The target is a DUF6382 domain-containing protein from Lachnospiraceae, possibly a single domain of the full protein.

Target sequence: MQIDYKRDLNHTYVILQEEKEPDTASYQIRMLLTNAIPGLLDCKIGKMDDKTLFYYEVTSKQSLQSVFEQRSIGAEALRKLFEQLLDLLEELGQYLLAPDGLVLQPELVFADANLENFSFCYLPGKQGHTGCFQKQIRELMEYLLPKLDHQEQDAVVLGYGLYREISAEIFSVEMIQALLYQTGKEKKETTEQEGKERPRACLKNI

The binder is a 112-residue nanobody, numbered sequentially along its chain rather than by an antibody scheme.

Starting sequence: EVQLVESGGGLVQAGGSLRLSCVASGIISENAILAWYRQPPGNERDWVATIFRAVATYADSVKGRFTVSRDNAKNTLYLQMNSLEPEDTATYYCWDIDRRIWGQGTLVTVSS

Predicted complex (target, then binder):
Amino acid sequence: MQIDYKRDLNHTYVILQEEKEPDTASYQIRMLLTNAIPGLLDCKIGKMDDKTLFYYEVTSKQSLQSVFEQRSIGAEALRKLFEQLLDLLEELGQYLLAPDGLVLQPELVFADANLENFSFCYLPGKQGHTGCFQKQIRELMEYLLPKLDHQEQDAVVLGYGLYREISAEIFSVEMIQALLYQTGKEKKETTEQEGKERPRACLKNI
Amino acid sequence: EVQLVESGGGLVQAGGSLRLSCVASGIISENAILAWYRQPPGNERDWVATIFRAVATYADSVKGRFTVSRDNAKNTLYLQMNSLEPEDTATYYCWDIDRRIWGQGTLVTVSS
């Protein structure tokens, strides 16, 4: 798979070209071109020298590779990334799109400046070089592990906990959802308890 | 009550090697996620390495010089430290991520 970038006056694109020419009349390509699927980057296709190119609009976004070259990822951003990825899996199901079409390489997952929103490429008719969804999400997590904010215990617990679930022989979306919910609930309960008694005082240091 | 006890710290000259051990008072599951941290004098605790099964992740400052390993039969986590530099001087702690418990630490001093 070849990766290029193009910037025009008001837009920035990442351009993907598969080794094998895709079927441009396929159901999957038709869905990508005719629908705005939440979580996916806007996609269009073009031709160059009889090769199909996939253009993904990434204006005002940065890849995870670019963002985390010199920064760490905290628990909140990590939670949002995985929550949004799981929401996207549900959306893909509504359009009958297989999760394996997602491209989860760090250089091809995009975020806004505040790490609030994450956007993904979908490449139908995927060639063998990107791997299946479980392999890709595991490799993404392996990229993120050294980037965790290791001074934030919640980031470490969540990050390695996710990696353990993703690496399990039986991959379970429900187990990942439970982990995300469980860590978020623990944080909420601690905050509410402290807020009720005295927001600044008290047992936060325990 | 599970406790973690580090040992193997001491004084070593720059370029030398040490092997730290962390022994747990209870069983360490093969799925446990275990880490080494260090606290240089007067500074915050810094991450060194984490191990999950056979997969190890290292801080950039120690990559290639330090190796984390585990012996589940002995409920022990190891840190092999090679090519030590004065900047490696710190109290080293092991951490059980799942139980959120810390050891008491072992002091490593690297002289120039």

The target site is largely helical. It presents nonpolar and aromatic side chains (Leu145, Pro146, Val156, Val157, Tyr160, Tyr163), the polar or charged Gln153, Asp154 and Arg164, and a loop bearing His150 and Gln151. All structures and outcomes here come from computational predictions of the interface, not from measured affinities. Mutations are always in the binder, and each candidate is built on and compared with the working design, the best so far.

The first candidate is Val55→Arg + Ile97→Asp. In CDR2, Val55 lies against target Tyr163; in CDR3, Ile97 covers target Val156, Val157 and Tyr160. The modelled interaction gets much weaker. Arg55 adds target Glu142, but Asp97 retains only Val157, and the salt bridge from binder Arg100 to target Asp154 disappears. A carboxylate on a nonpolar patch is a plausible cause, although the mutations are not separated.

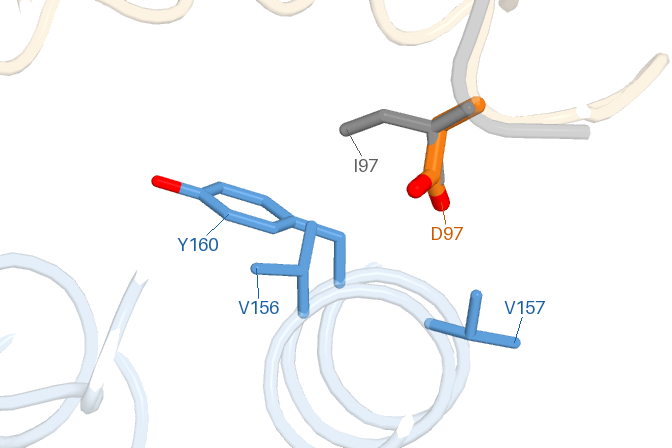
Ile97→Asp beside target Val156, Val157 and Tyr160, with the old side chain gray, the new one orange and target residues blue. The close-ups each come from a single predicted structure, whose polar contacts are dashed; some don't hold up in repeat predictions, and the text doesn't count them.

Ala32→Ser + Thr50→Arg alters a CDR1 residue that grazes target Arg164 and a CDR2 residue that touches and hydrogen-bonds to target Tyr160. The pair is expected to reduce affinity greatly. Ser32 makes no persistent contact, Arg50 keeps both interactions with Tyr160, and binder Thr57 loses target Leu145. Burying a long, charged side chain may be costly, but neither mutation is tested alone.

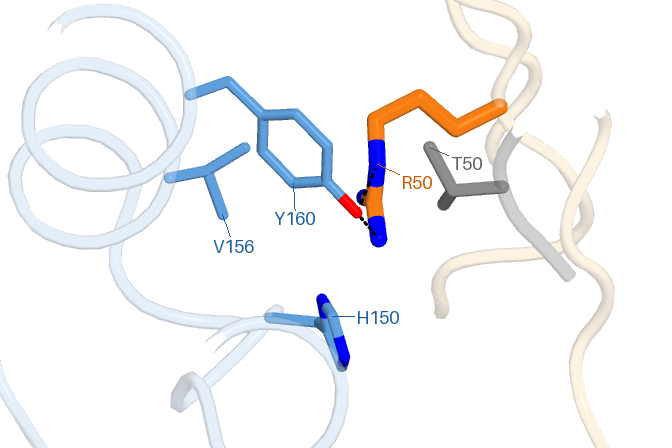
Thr50→Arg with target His150, Val156 and Tyr160.

Thr57→Val changes a CDR2 residue resting on target Leu145 and Pro146. The modelled interaction gets stronger, and Val57 enters the working design. Its partners are unchanged, so the gain probably comes from replacing a hydroxyl with a methyl group against nonpolar side chains.

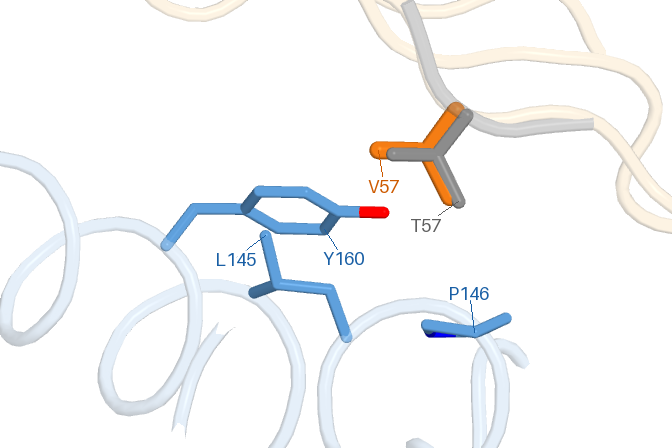
Thr57→Val with target Leu145, Pro146 and Tyr160.

Asp98→Val replaces the CDR3 residue that forms a salt bridge with target Arg164. Predicted affinity falls. Val98 only brushes the arginine, which also loses its backbone hydrogen bond with binder Asn31 and its contact with binder Ile33. The charge pair may hold Arg164 in place for CDR1.

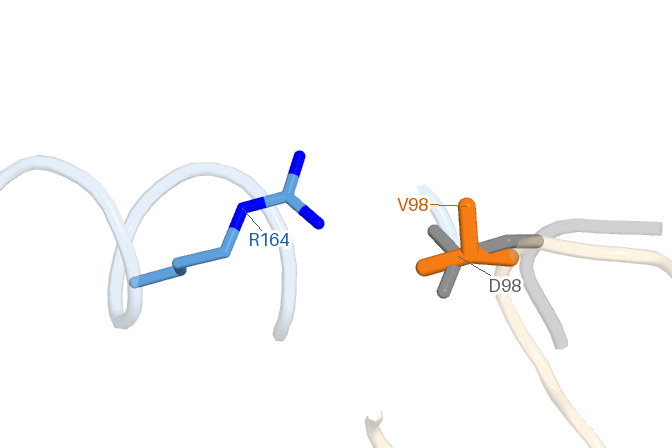
Asp98→Val with target Arg164.

Ile97→Ala shortens the side chain covering target Val156, Val157 and Tyr160. This is expected to enhance affinity, and Ala97 is carried forward. Alanine hardly reaches Val157, and binder Thr50 loses its hydrogen bond to Tyr160. However, binder Trp95 gains Val157, Val57 gains Tyr160, and Trp47 forms a backbone hydrogen bond with target Gln151. The benefit may lie in how these other residues settle.

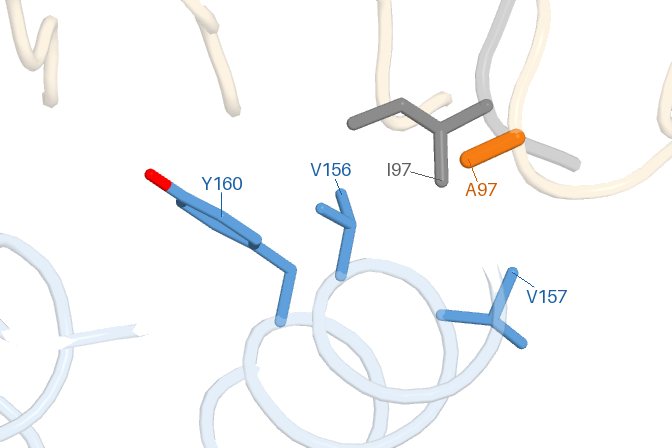
Ile97→Ala with target Val156, Val157 and Tyr160.

Trp95→Ser removes the CDR3 indole that spans target Gln153, Val156 and Val157. The modelled interaction is essentially unchanged, and the working design keeps Trp95. Ser95 has no lasting target contact; binder Phe52 gains Tyr160, Val57 loses it, and Ile33 loses Arg164. The contacts do not explain why so large a truncation is tolerated.

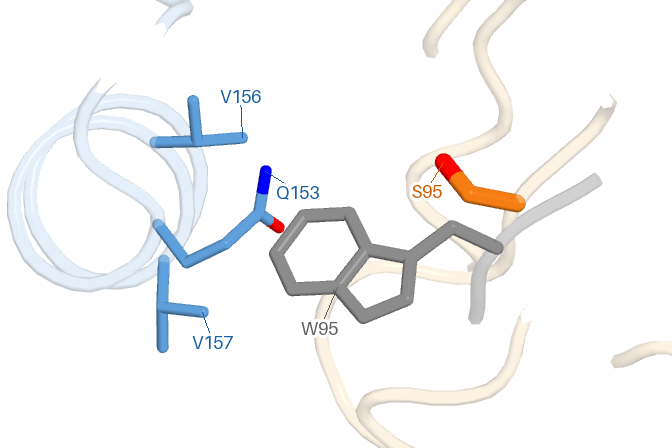
Trp95→Ser with target Gln153, Val156 and Val157.

Val55→Trp + Ala97→Leu enlarges one residue next to target Tyr163 and another at the edge of target Val157. Predicted affinity holds level, so neither mutation is kept. Trp55 adds target Glu142 and Leu145, Leu97 covers Val156, Val157 and Tyr160, and the Thr50 hydrogen bond returns. Loss of the binder's Trp47 hydrogen bond and Arg100 salt bridge may offset these gains.

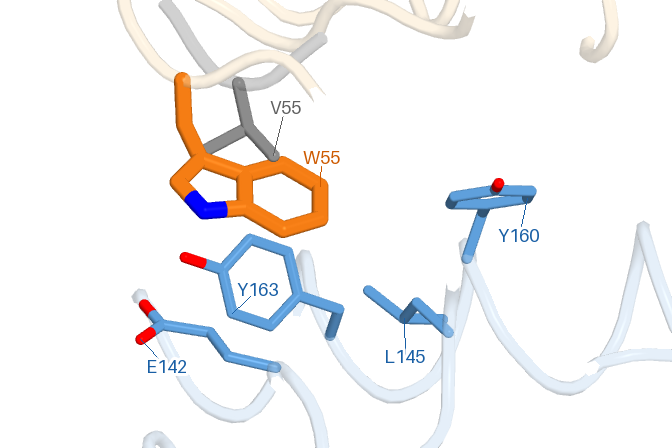
Val55→Trp with target Glu142, Leu145, Tyr160 and Tyr163.

Ile33→Gly deletes a CDR1 side chain lying against target Tyr160 and Arg164. A far weaker modelled interaction results. Gly33 holds neither residue, although binder Asn31 and Phe52 gain contacts with Arg164 and Tyr160, respectively. Glycine probably leaves a cavity and may also loosen the loop.

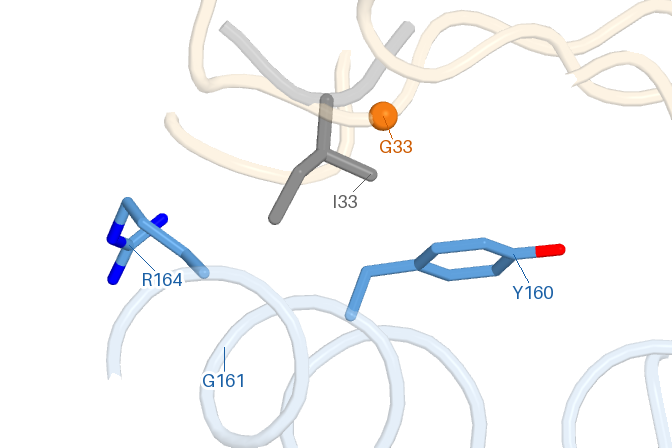
Ile33→Gly with target Tyr160, Gly161 and Arg164.

Ala97→Thr revisits the position in marginal contact with target Val157. Expected affinity is about the same, and Ala97 stays. Thr97 reaches Val156 and Val157, but binder Trp95 loses Val156, Val57 loses Tyr160, and the Trp47 hydrogen bond breaks. Direct contact here seems to trade against contacts elsewhere.

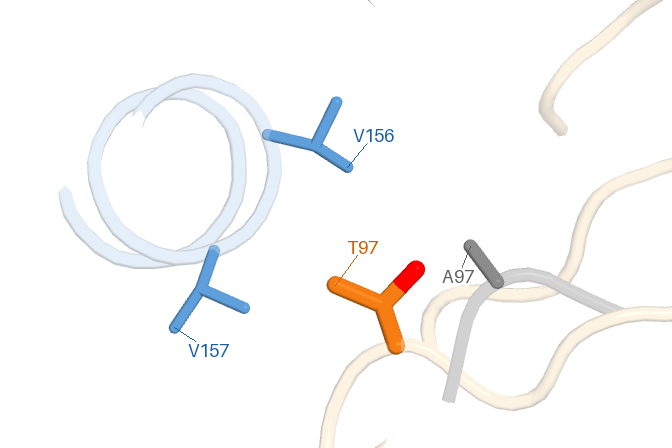
Ala97→Thr with target Val156 and Val157.

Phe52→Asp + Val57→Arg acts on CDR2, where Phe52 meets target Tyr163 and Arg164 and Val57 meets target Pro146 and Tyr160. The modelled interaction weakens sharply. Asp52 touches only Tyr160 and forms no salt bridge with Arg164, while Arg57 exchanges Pro146 for Leu145. Unpaired charges on a mostly nonpolar surface are a likely cause, though their separate shares are unknown.

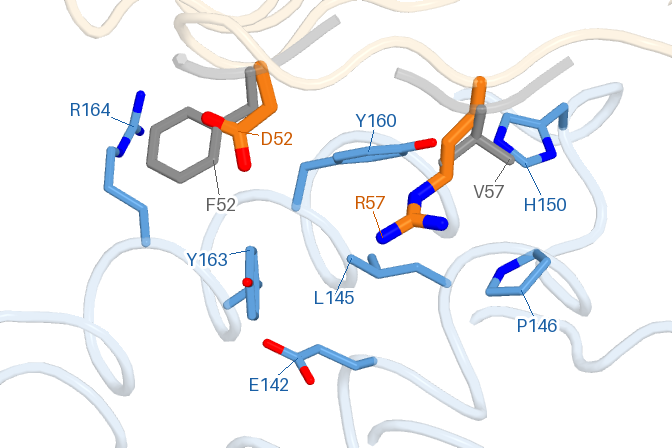
Phe52→Asp + Val57→Arg amid target Glu142, Leu145, Pro146, His150, Tyr160, Tyr163 and Arg164.

Val57→Met lengthens the residue touching target Pro146 and Tyr160. No appreciable change in affinity is predicted, and Val57 remains. Met57 keeps both partners and adds Leu145, while binder Asp46 hydrogen-bonds to target Gln151. Nonpolar character appears to matter more here than reach.

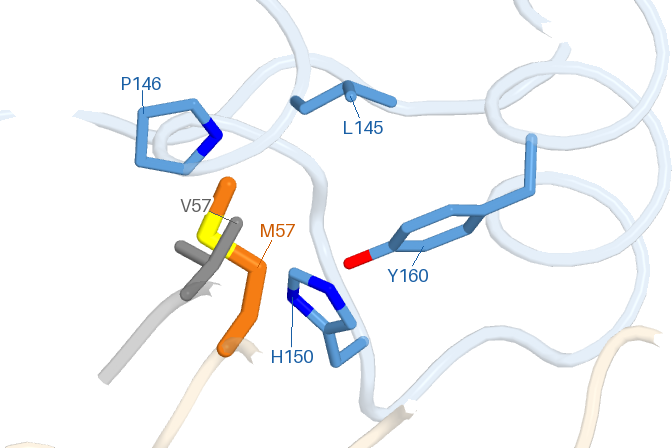
Val57→Met with target Leu145, Pro146, His150 and Tyr160.

Trp95→Tyr puts a different ring in the position facing target Gln153, Val156 and Val157. This is expected to reduce affinity. Tyr95 touches and hydrogen-bonds to Gln153 but leaves both valines. Since serine also leaves them without penalty, the cost may come from a poorly fitting ring rather than lost contact alone.

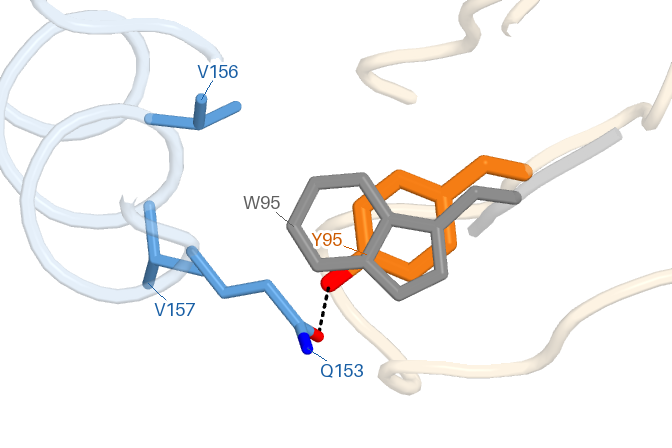
Trp95→Tyr with target Gln153, Val156 and Val157.

Ile33→Thr + Trp95→Phe combines changes opposite target Tyr160 and Arg164 and opposite target Gln153, Val156 and Val157. The modelled interaction gets weaker. Thr33 retains only Tyr160, Phe95 retains only Gln153, and the Asn31 hydrogen bond to Arg164 is lost. Either mutation could be responsible, given the results for Gly33 and Tyr95.

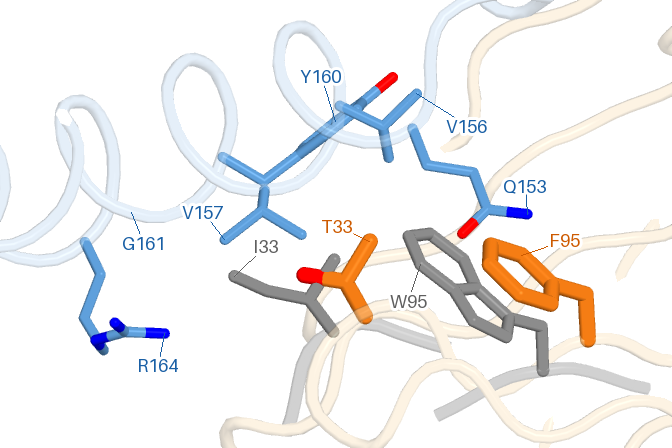
Ile33→Thr + Trp95→Phe with target Gln153, Val156, Val157, Tyr160, Gly161 and Arg164.

Thr50→Ile replaces a small polar residue that sits against target Tyr160. Predicted affinity drops. Ile50 extends to target His150 and Val156, while binder Val57 loses Tyr160. Together with the Arg50 candidate, this suggests limited room for larger side chains.

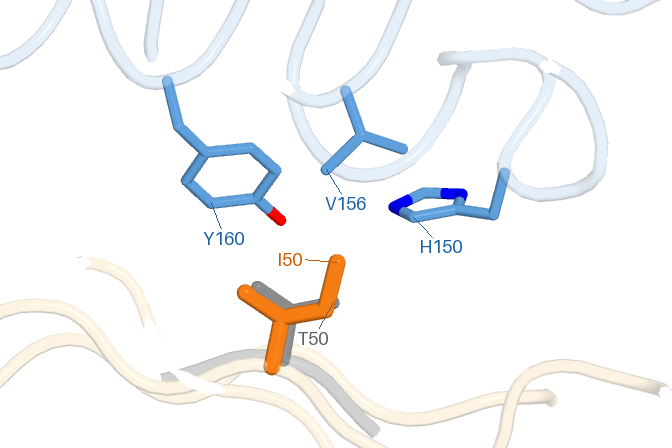
Thr50→Ile with target His150, Val156 and Tyr160.

Phe52→Tyr adds a hydroxyl to the ring adjoining target Tyr163 and Arg164. The modelled interaction stays comparable, and the mutation is not adopted. Tyr52 has the same partners, and its hydroxyl apparently finds no hydrogen bond on the target.

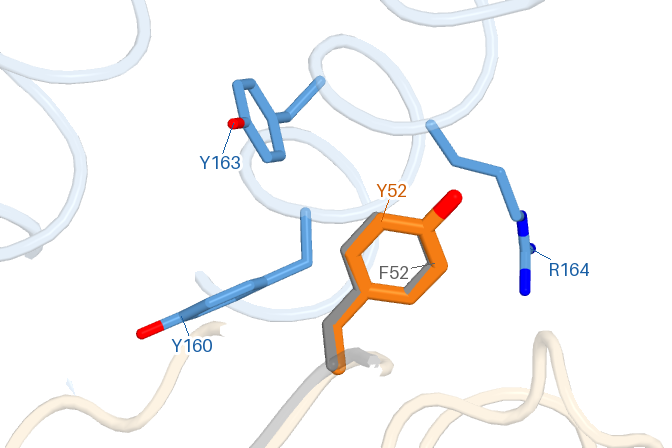
Phe52→Tyr with target Tyr160, Tyr163 and Arg164.

Phe52→Val + Arg53→Leu replaces that same ring at target Tyr163 and Arg164, along with a CDR2 neighbor that has no regular target contact. The modelled interaction strengthens, and both mutations join the working design. Val52 keeps both partners and adds Tyr160, while Leu53 settles against Tyr163. Better nonpolar coverage of the tyrosines is the likely reason, but neither mutation can be credited individually.

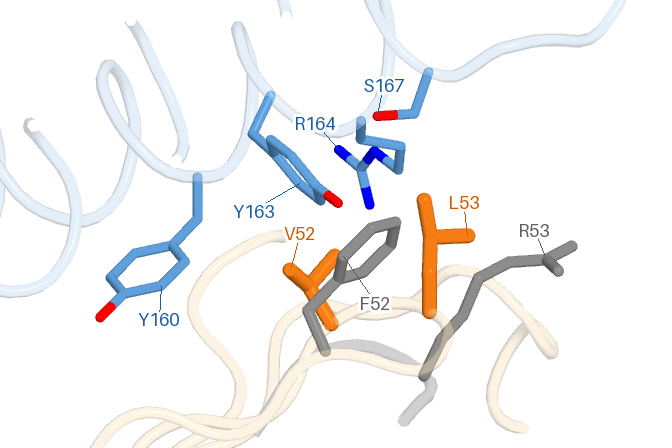
Phe52→Val + Arg53→Leu with target Tyr160, Tyr163, Arg164 and Ser167.

Arg100→Gly removes a CDR3 side chain that pairs with target Asp154 and touches Val157. Expected affinity is little affected, and Arg100 is retained. Gly100 makes neither contact, suggesting that this salt bridge gains little over leaving its charges solvated.

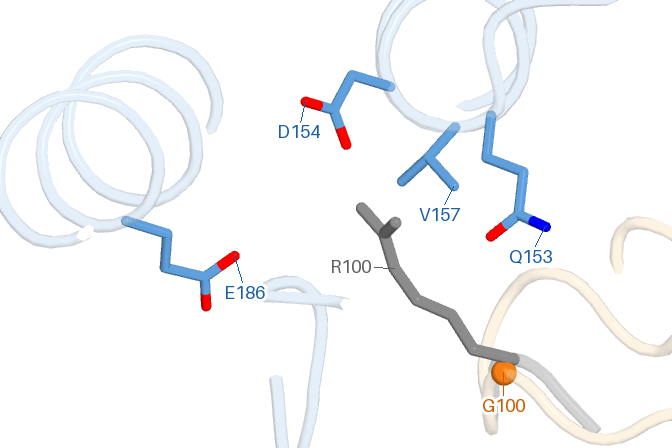
Arg100→Gly with target Gln153, Asp154, Val157 and Glu186.

The best design overall carries Phe52→Val + Arg53→Leu + Thr57→Val + Ile97→Ala. Its interface is predicted with confidence, and its modelled interaction is much stronger than that of the starting design.

Final sequence: EVQLVESGGGLVQAGGSLRLSCVASGIISENAILAWYRQPPGNERDWVATIVLAVAVYADSVKGRFTVSRDNAKNTLYLQMNSLEPEDTATYYCWDADRRIWGQGTLVTVSS

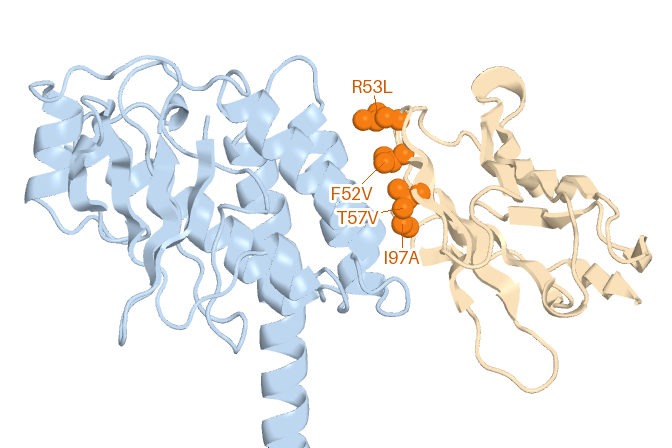
The final complex, with the target pale blue, the binder pale orange and side chains that differ from the start as orange spheres.

The predictions favor a binder that covers target Leu145, Pro146, Tyr160 and Tyr163 with nonpolar side chains while securing Arg164. On the binder, this means Ile33 against Tyr160 and Arg164, an acidic residue at 98, valine or methionine at 57, and the Val52 and Leu53 pair over the tyrosines. Position 50 does best with the small threonine, and position 97 with alanine or threonine. Framework Tyr37, Arg45 and Trp47 engage the target's His150–Gln151 loop, but their importance is untested. Trp95 and Arg100 can each be truncated at little predicted cost, although tyrosine at 95 is disfavored. The predictions also argue against glycine at 33, loss of the Asp98 salt bridge, extra bulk at 50 and, on the evidence of paired mutations only, new charges facing the nonpolar surface.